Biochemist: The target is ThiS, a sulfur carrier protein from Actinomycetes, and the binder is an antibody Fv.

The target sequence is: MNDTKAPLILNGQAEAHAELSVLELIRRETGLALGADGRTAEGTSPGLAAAVNDEVVPRSAWAGTPLQPGDRIELLSAVQGG

The starting Fv is: VH: QVQLQESGPGLVKPSETLSLTCTVSGFKLDDAIIHWVRQAPGKGLEWLGVIVDDGPTKYNTPFTSRLTISVDTSKNQFSLKLSSVTAADTAVYYCAREIGGRLVHWGQGTLVTVSS VL: EIVLTQSPDFQSVTPKEKVTITCRASQSIGTRLHWYQQKPDQSPKLLIKHATTLESGIPSRFSGSGSGTDFTLTINSLEAEDAATYYCQQHYGLTFTFGQGTKLEIK

Predicted structure:
């Protein structure tokens, strides 16, 4: 429909805006079949933290958080400390 | 109402591992964003790291080789382990809950002294 | 890496006077700056969020201003209970940074 929307910035890389939630973006990026709670059928989370415009979106809010034109998204992998 | 409370030993010997727990209530653990912050006596606040939900962590760069933050959801507890401690690790340690980039709820803090 | 530098480190102040504390970021952080008050032997308490918005329950004598790199906390009529150390804090993704703190003491 409309091509004038500002691009999404995912981990510093621009891409055309698409009508996605944070959950849908994470499904796309991981290839995992995640339910609305951000977990697989086995109860496993993808091991990611998501931030939109530098604010963390907790896993329970992924499905309810639509991406807006120009949003900057960071997907960060879990890191075991040491 | 939201509560956080740190606990652990008050004294740790040099070269050993400092272990602390943060017991929480009043919010869902799998929504939790928990930070650890420390404050050496007479000094400022130093951010150590964060755990998001049930696993993803980020640590302040100087601590990446020594620090582990984890969660045990069955016990409503978050944990901090800092290995190979020295006197420089003597501090009050806080756990705190993030909401939208800021630390809204803080524990009371627990003093850990590193001394032989 | 973003560094927050507060000024002054220490200030002796008189009740009912206006007090200004600054925080400077090493690069632009928009309004992602928050202010905390820490009284002796207490945990820090959030005062101001998003550079300018008072947290619920904070007295109106406190105000915040600035965006980008230069931020100011103002106490417009200092009360004796405001003797404390004040910290600015920023966030970028998951990472937090604190300023070094500004200690206010009553003359």
């Amino acid at each position: 429909m409309n091509d004038t929307k500002a691009p999404l910035i995912l981990n510093g890389q621009a891409e055309a805006h698409a009508e996605l939630s944070v959950l849908e973006l994470i499904r796309r990026e991981t290839g995992l079949a995640l339910g609305a709670d951000g977990r697989t059928a086995e109860g496993t989370s993808p091991g990611l933290a998501a931030a939109v415009n530098d604010e963390v979106v907790p896993r329970s809010a992924w499905a309810g958080t639509p991406l807006q034109p120009g949003d900057r998204i960071e997907l960060l992998s879990a890191v075991q400390g040491g | 109402q939201v509560q956080l409370q740190e606990s652990g030993p008050g004294l740790v010997k040099p070269s050993e591992t400092l272990s602390l727990t943060c017991t929480v209530s009043g919010f869902k653990l799998d929504d939790a964003i928990i930070h650890w912050v420390r404050q050496a006596p007479g000094k400022g606040l130093e951010w150590l790291g964060v755990i998001v939900d049930d696993g993803p962590t980020k640590y302040n760069t100087p601590f990446t080789s020594r620090l582990t933050i984890s969660v045990d959801t069955s016990k409503n507890q978050f944990s901090l382990k800092l290995s190979s401690v020295t006197a420089a690790d003597t501090a009050v340690y806080y756990c705190a809950r993030e909401i939208g980039g800021r630390l809204v709820h803080w524990g009371q803090g627990t003093l850990v002294t590193v001394s032989s | 890496e973003i560094v927050l530098t507060q000024s002054p480190d220490f200030q002796s102040v008189t009740p009912k006077e206006k007090v200004t504390i600054t925080c400077r970021a090493s690069q632009s952080i928009g309004t992602r700056l928050h202010w905390y008050q820490q009284k002796p032997d207490q945990s820090p308490k959030l005062l101001i969020k998003h550079a300018t918005t008072l947290e619920s329950g904070i007295p109106s004598r406190f105000s915040g201003s600035g965006s980008g790199t230069d931020f100011t906390l103002t106490i417009n009529s200092l009360e004796a209970e405001d003797a404390a150390t004040y910290y600015c804090q920023q966030h970028y993704g998951l990472t937090f940074t604190f300023g070094q703190g500004t200690k206010l003491e009553i003359k």

Where does the antibody sit?

Structural biologist: Over the target strands carrying A49 and L76, a neighbouring loop with D54, E55 and V56, and the helical residues R59 and S60. Numbering runs sequentially along each chain rather than by an antibody scheme. Structures and outcomes alike are computed, not measured, with each mutation's effect inferred from how a prediction model rates the interface.

Biochemist: Each variant is compared with the parent sequence, meaning the best design so far. What happens with VH P56→A?

Structural biologist: This CDR-H2 proline rests against target G47, L48, A49 and A78. With alanine, predicted affinity decreases sharply. The model cannot place the variant confidently, so I can only infer that the ring's packing or its restraint on the loop matters. Proline stays.

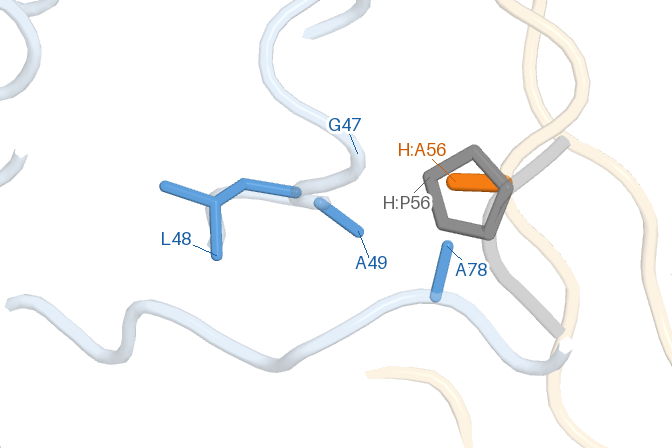
VH P56→A is shown with target G47, L48, A49 and A78, the old side chain in gray, the new one in orange and the target residues in blue. The close-ups each come from a single predicted structure, whose polar contacts are dashed; a bond that most other predictions lack is treated as absent in the text.

Biochemist: And VL Y92→F, in CDR-L3?

Structural biologist: The tyrosine lies against target D54, and the mutation is predicted to be tolerated. Phenylalanine makes the same contact, suggesting that the hydroxyl contributes little. Variants that only draw level are not carried forward.

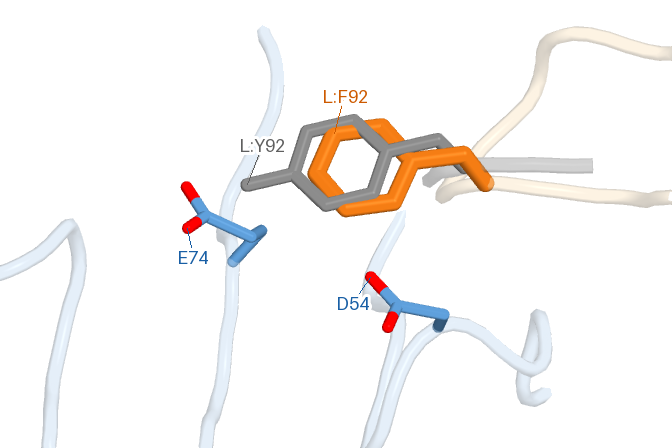
VL Y92→F is shown beside target D54 and E74.

Biochemist: What about the same exchange in CDR-H2, VH Y59→F?

Structural biologist: That tyrosine only grazes target V79, G81 and G82. Predicted affinity is essentially unchanged. Phenylalanine settles against target G82, and VH D54 gains a salt bridge to target R59, but neither translates into an advantage.

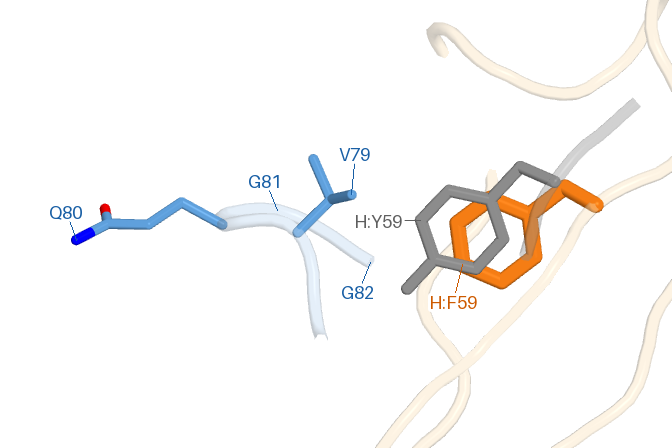
VH Y59→F is shown with target V79, Q80, G81 and G82.

Biochemist: How does VL G93→Y fare?

Structural biologist: The glycine hydrogen bonds to target D54 through its backbone. By the model, the variant is about as likely to bind as the parent sequence. Tyrosine contacts target A51, D54, E74 and L76, hydrogen bonding to both acids, and VH gains contacts with target R59 and S60, while VL Y92 loses its packing against target D54. There seems to be room for a ring, though the contacts don't explain why filling it brings no gain.

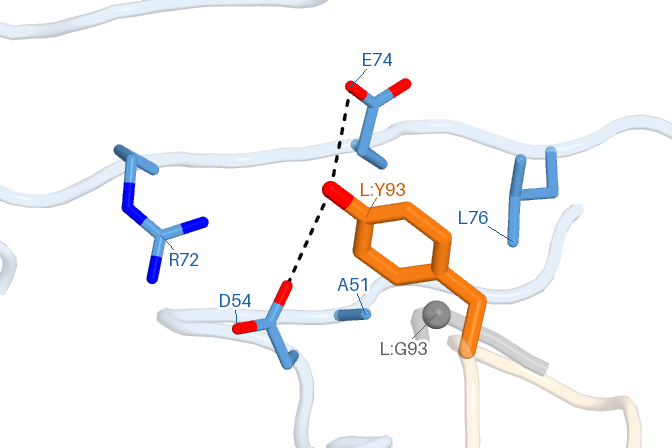
VL G93→Y is shown among target A51, D54, R72, E74 and L76.

Biochemist: What does VH D31→E do in CDR-H1?

Structural biologist: The aspartate forms a hydrogen bond with target S60. Lengthening it is predicted to be tolerated. Glutamate loses that bond and merely brushes target P58 and S60, so the bond is probably dispensable.

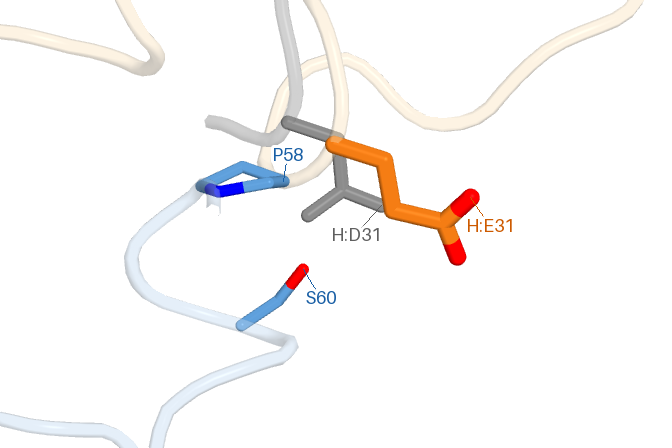
VH D31→E is shown near target P58 and S60.

Biochemist: And VL Y92→S?

Structural biologist: This removes the ring that leans on target D54, and it is predicted to improve binding. Serine makes only glancing contact with that aspartate, so no new interaction explains the gain. Since phenylalanine behaves like tyrosine, a bulky ring may be a burden beside this acid, where a small polar group could leave more room for water. The variant becomes the parent sequence.

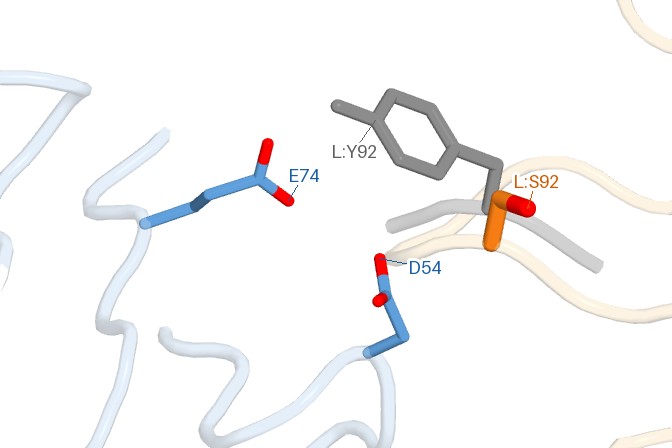
VL Y92→S is shown beside target D54 and E74.

Biochemist: In CDR-H3, what comes of VH G100→K?

Structural biologist: The glycine scarcely reaches target E55. With lysine, predicted affinity increases. The new side chain lies against that glutamate, although VL H91 loses its hydrogen bond to the backbone of target D54. No salt bridge appears, but added packing and a positive charge plausibly suit this acidic loop. The lysine joins VL S92 in the parent sequence.

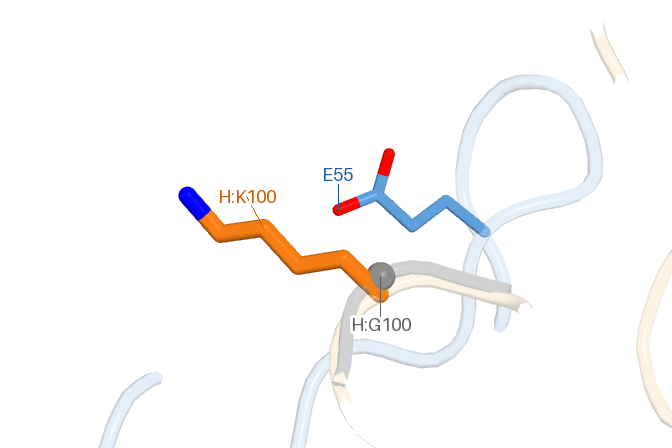
VH G100→K is shown with target E55.

Biochemist: What about VH D30→T?

Structural biologist: In the current parent sequence, this CDR-H1 aspartate forms salt bridges with target R39 and R59. The mutation is predicted to impair binding. Threonine makes neither bridge and just skims target S60. Elsewhere, VH V52, VH P56 and VL G93 lose contacts, while VL H91 re-engages target D54. Removing a negative charge beside the arginines is the likely cost, and aspartate is retained.

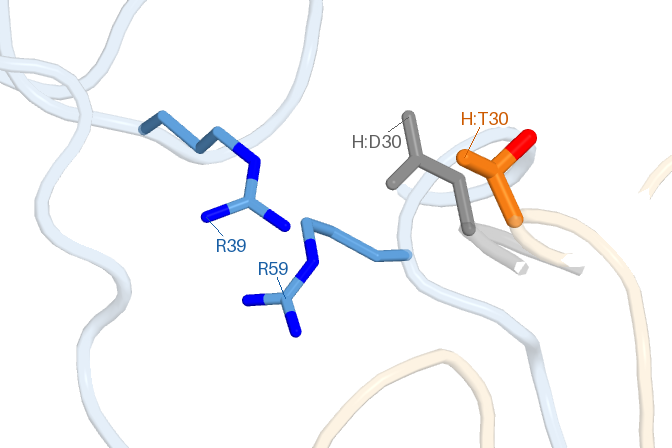
VH D30→T is shown with target R39 and R59.

Biochemist: How does the model treat VH P56→E?

Structural biologist: Proline here sits against target G47, L48 and A49. The variant is far less likely to bind, by the model. Glutamate touches target G47, L48 and A78, but neither it nor VH V52 packs against target A49, and the VH D30 salt bridges disappear. A charge probably suits this nonpolar patch poorly, and the loop may also miss proline's rigidity.

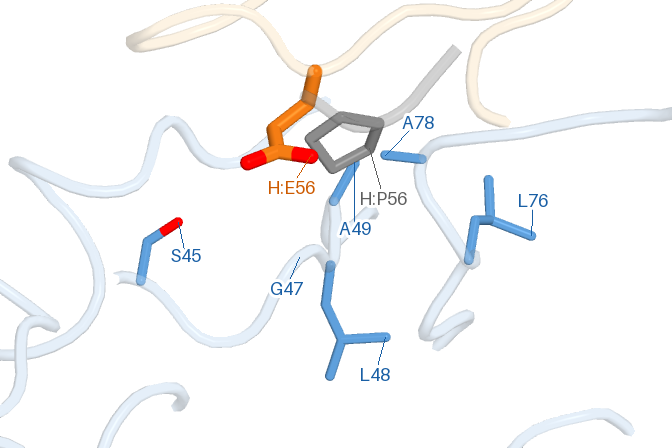
VH P56→E is shown among target S45, G47, L48, A49, L76 and A78.

Biochemist: And VH P56→L?

Structural biologist: It replaces the same proline on target G47, L48 and A49, and is predicted to be severely damaging. Leucine keeps those contacts and adds target A78, yet the VH D30 salt bridges and the packing of VH V52 on target A49 are again lost. Hydrophobic contact alone appears insufficient, which points to proline's shape or backbone constraint. The parent sequence stands.

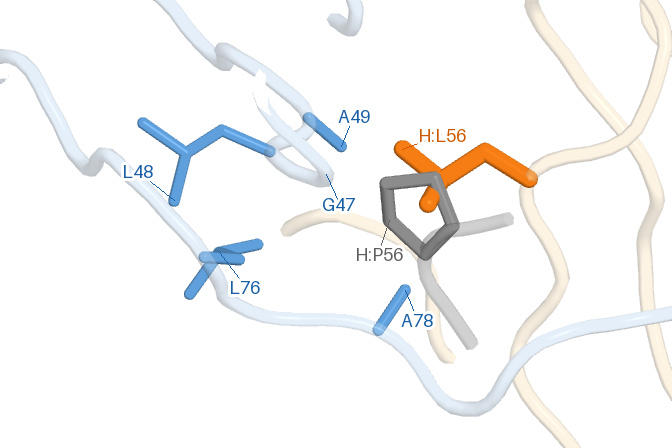
VH P56→L is shown among target G47, L48, A49, L76 and A78.

Biochemist: What happens with VL L94→F?

Structural biologist: The leucine nestles against target A49, V56 and L76. Phenylalanine is predicted to be advantageous. It holds those contacts and extends to target A50, A51 and E74. VH P56 also reaches target L76 and VH D31 bonds to the backbone of target S60, while VH V52 leaves target V56. The broad ring probably covers this alanine-rich surface more fully, and it enters the parent sequence.

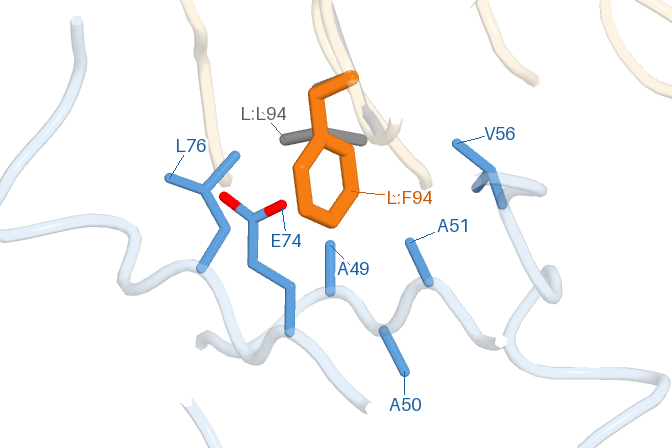
VL L94→F is shown with target A49, A50, A51, V56, E74 and L76.

Biochemist: In that background, what does VH P56→S do?

Structural biologist: Proline now contacts target L48, A49, L76, S77 and A78. Predicted affinity decreases with serine, which makes only faint contact across the patch, and VH D31 loses its bond to the backbone of target S60. A small, polar residue presumably supplies neither the fit nor the stiffness of the ring, so it is not kept.

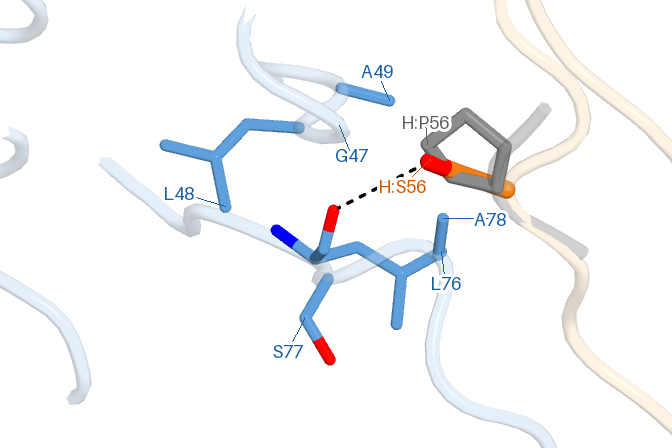
VH P56→S is shown among target G47, L48, A49, L76, S77 and A78.

Biochemist: And VL G93→D?

Structural biologist: The glycine's backbone hydrogen bonds to target D54. The mutation is predicted to be tolerated, without benefit. Aspartate preserves that bonding, adds a bond to the same residue's backbone and touches target A51 and E74. It also brings its charge close to target D54 and E74, so repulsion may offset the added contact.

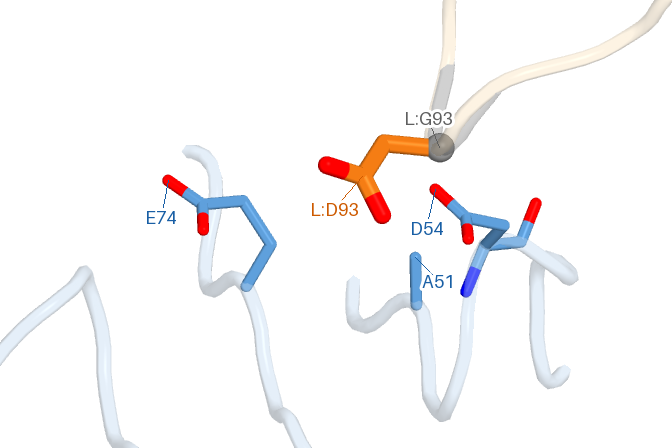
VL G93→D is shown beside target A51, D54 and E74.

Biochemist: How about VH D53→E?

Structural biologist: The aspartate rests on target R59, and predicted affinity hardly moves with the change. Glutamate forms a salt bridge with that arginine, hydrogen bonds to its backbone and contacts target P58. Meanwhile VH D31 loses its bond to the backbone of target S60. That loss, or the cost of ordering a longer side chain, may cancel the gains.

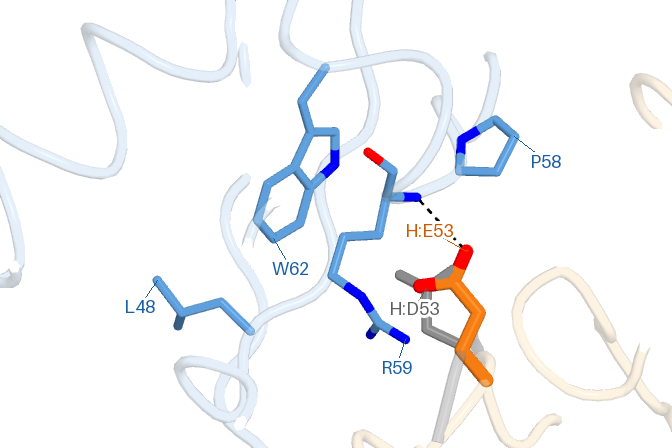
VH D53→E is shown with target L48, P58, R59 and W62.

Biochemist: What is the effect of VH Y59→V?

Structural biologist: In this parent sequence the tyrosine lies against G82, the target's terminal residue. By the model, the variant is neither more nor less likely to bind. Valine has no consistent contact with the target, which suggests, together with the phenylalanine variant, that touching this tail is worth little.

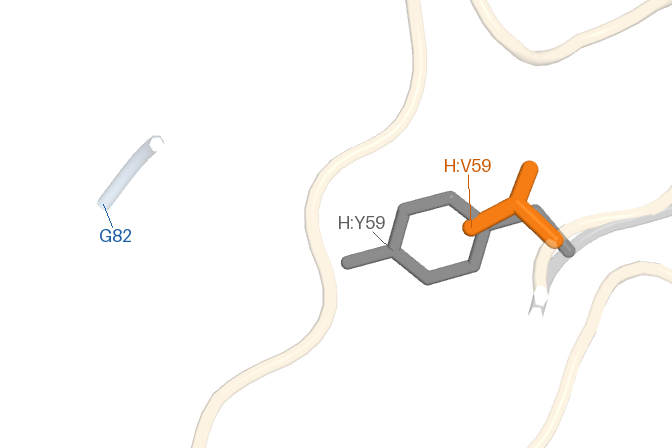
VH Y59→V is shown near target G82.

Biochemist: And VH D54→E?

Structural biologist: This aspartate forms salt bridges with target R39 and R59 and a hydrogen bond with target S45. Glutamate is predicted to be tolerated. Only the bridge to target R39 survives, so a negative charge in this neighbourhood may be enough, although no uncharged variant tests that.

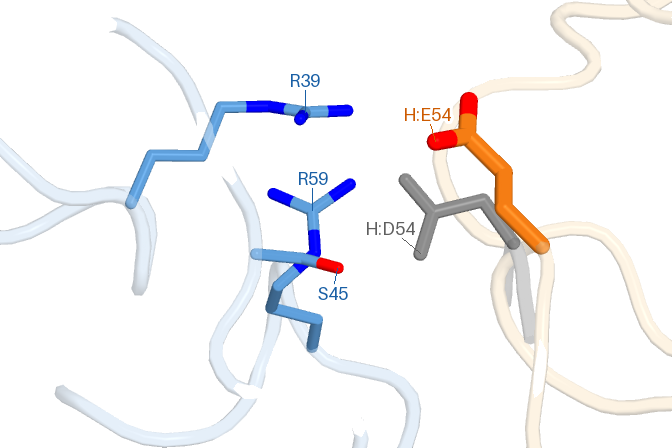
VH D54→E is shown with target R39, S45 and R59.

Biochemist: What does VH P56→A do in the current parent sequence?

Structural biologist: The proline spans target L48, A49, L76, S77 and A78, and replacing it is predicted to impair binding. Alanine retains only target A49 and L76. The penalty is less severe than in the starting Fv, perhaps because the rest of the interface now compensates, but lost packing and a looser loop remain the likely causes.

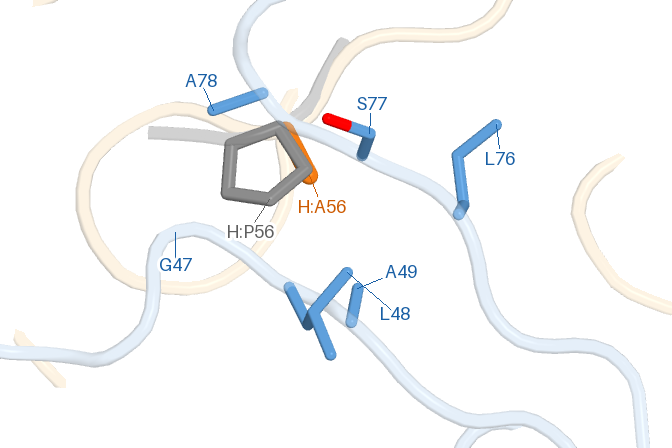
VH P56→A is shown among target G47, L48, A49, L76, S77 and A78.

Biochemist: Which design ranks highest overall?

Structural biologist: The one combining VL Y92→S, VH G100→K and VL L94→F. Its interface is confidently predicted, and by the model it is far more likely to bind than the starting Fv.

Its sequence is: VH: QVQLQESGPGLVKPSETLSLTCTVSGFKLDDAIIHWVRQAPGKGLEWLGVIVDDGPTKYNTPFTSRLTISVDTSKNQFSLKLSSVTAADTAVYYCAREIKGRLVHWGQGTLVTVSS VL: EIVLTQSPDFQSVTPKEKVTITCRASQSIGTRLHWYQQKPDQSPKLLIKHATTLESGIPSRFSGSGSGTDFTLTINSLEAEDAATYYCQQHSGFTFTFGQGTKLEIK

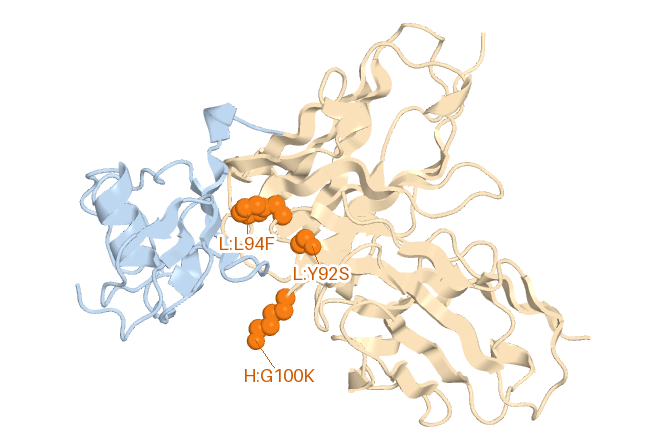
The whole final complex is shown with the target in pale blue, the binder in pale orange and the side chains that differ from the start as orange spheres.

Biochemist: So what does this target want from a binder?

Structural biologist: The predictions favor close nonpolar coverage of the strands around target A49 and L76. That means proline at VH 56, preferred over every replacement tried, and phenylalanine over leucine at VL 94. VH I33 and V52 add packing on target V56 and A49, though no variant probes them.

Around that core, they favor complementary charge. VH D30 and D54 face target R39 and R59, while VH K100 and the untested VL R32 meet target E55 and D54, respectively. Small, polar serine is preferred at VL 92, next to the VL G93 backbone that hydrogen bonds to target D54.

Biochemist: And what should a designer avoid?

Structural biologist: By the predictions, avoid replacing VH P56, removing the charge at VH 30 or keeping an aromatic ring at VL 92. There is more freedom at VH 59 and VL 93, and either acid serves at VH 31, 53 or 54, but the extra contacts some of those variants make do not increase predicted affinity.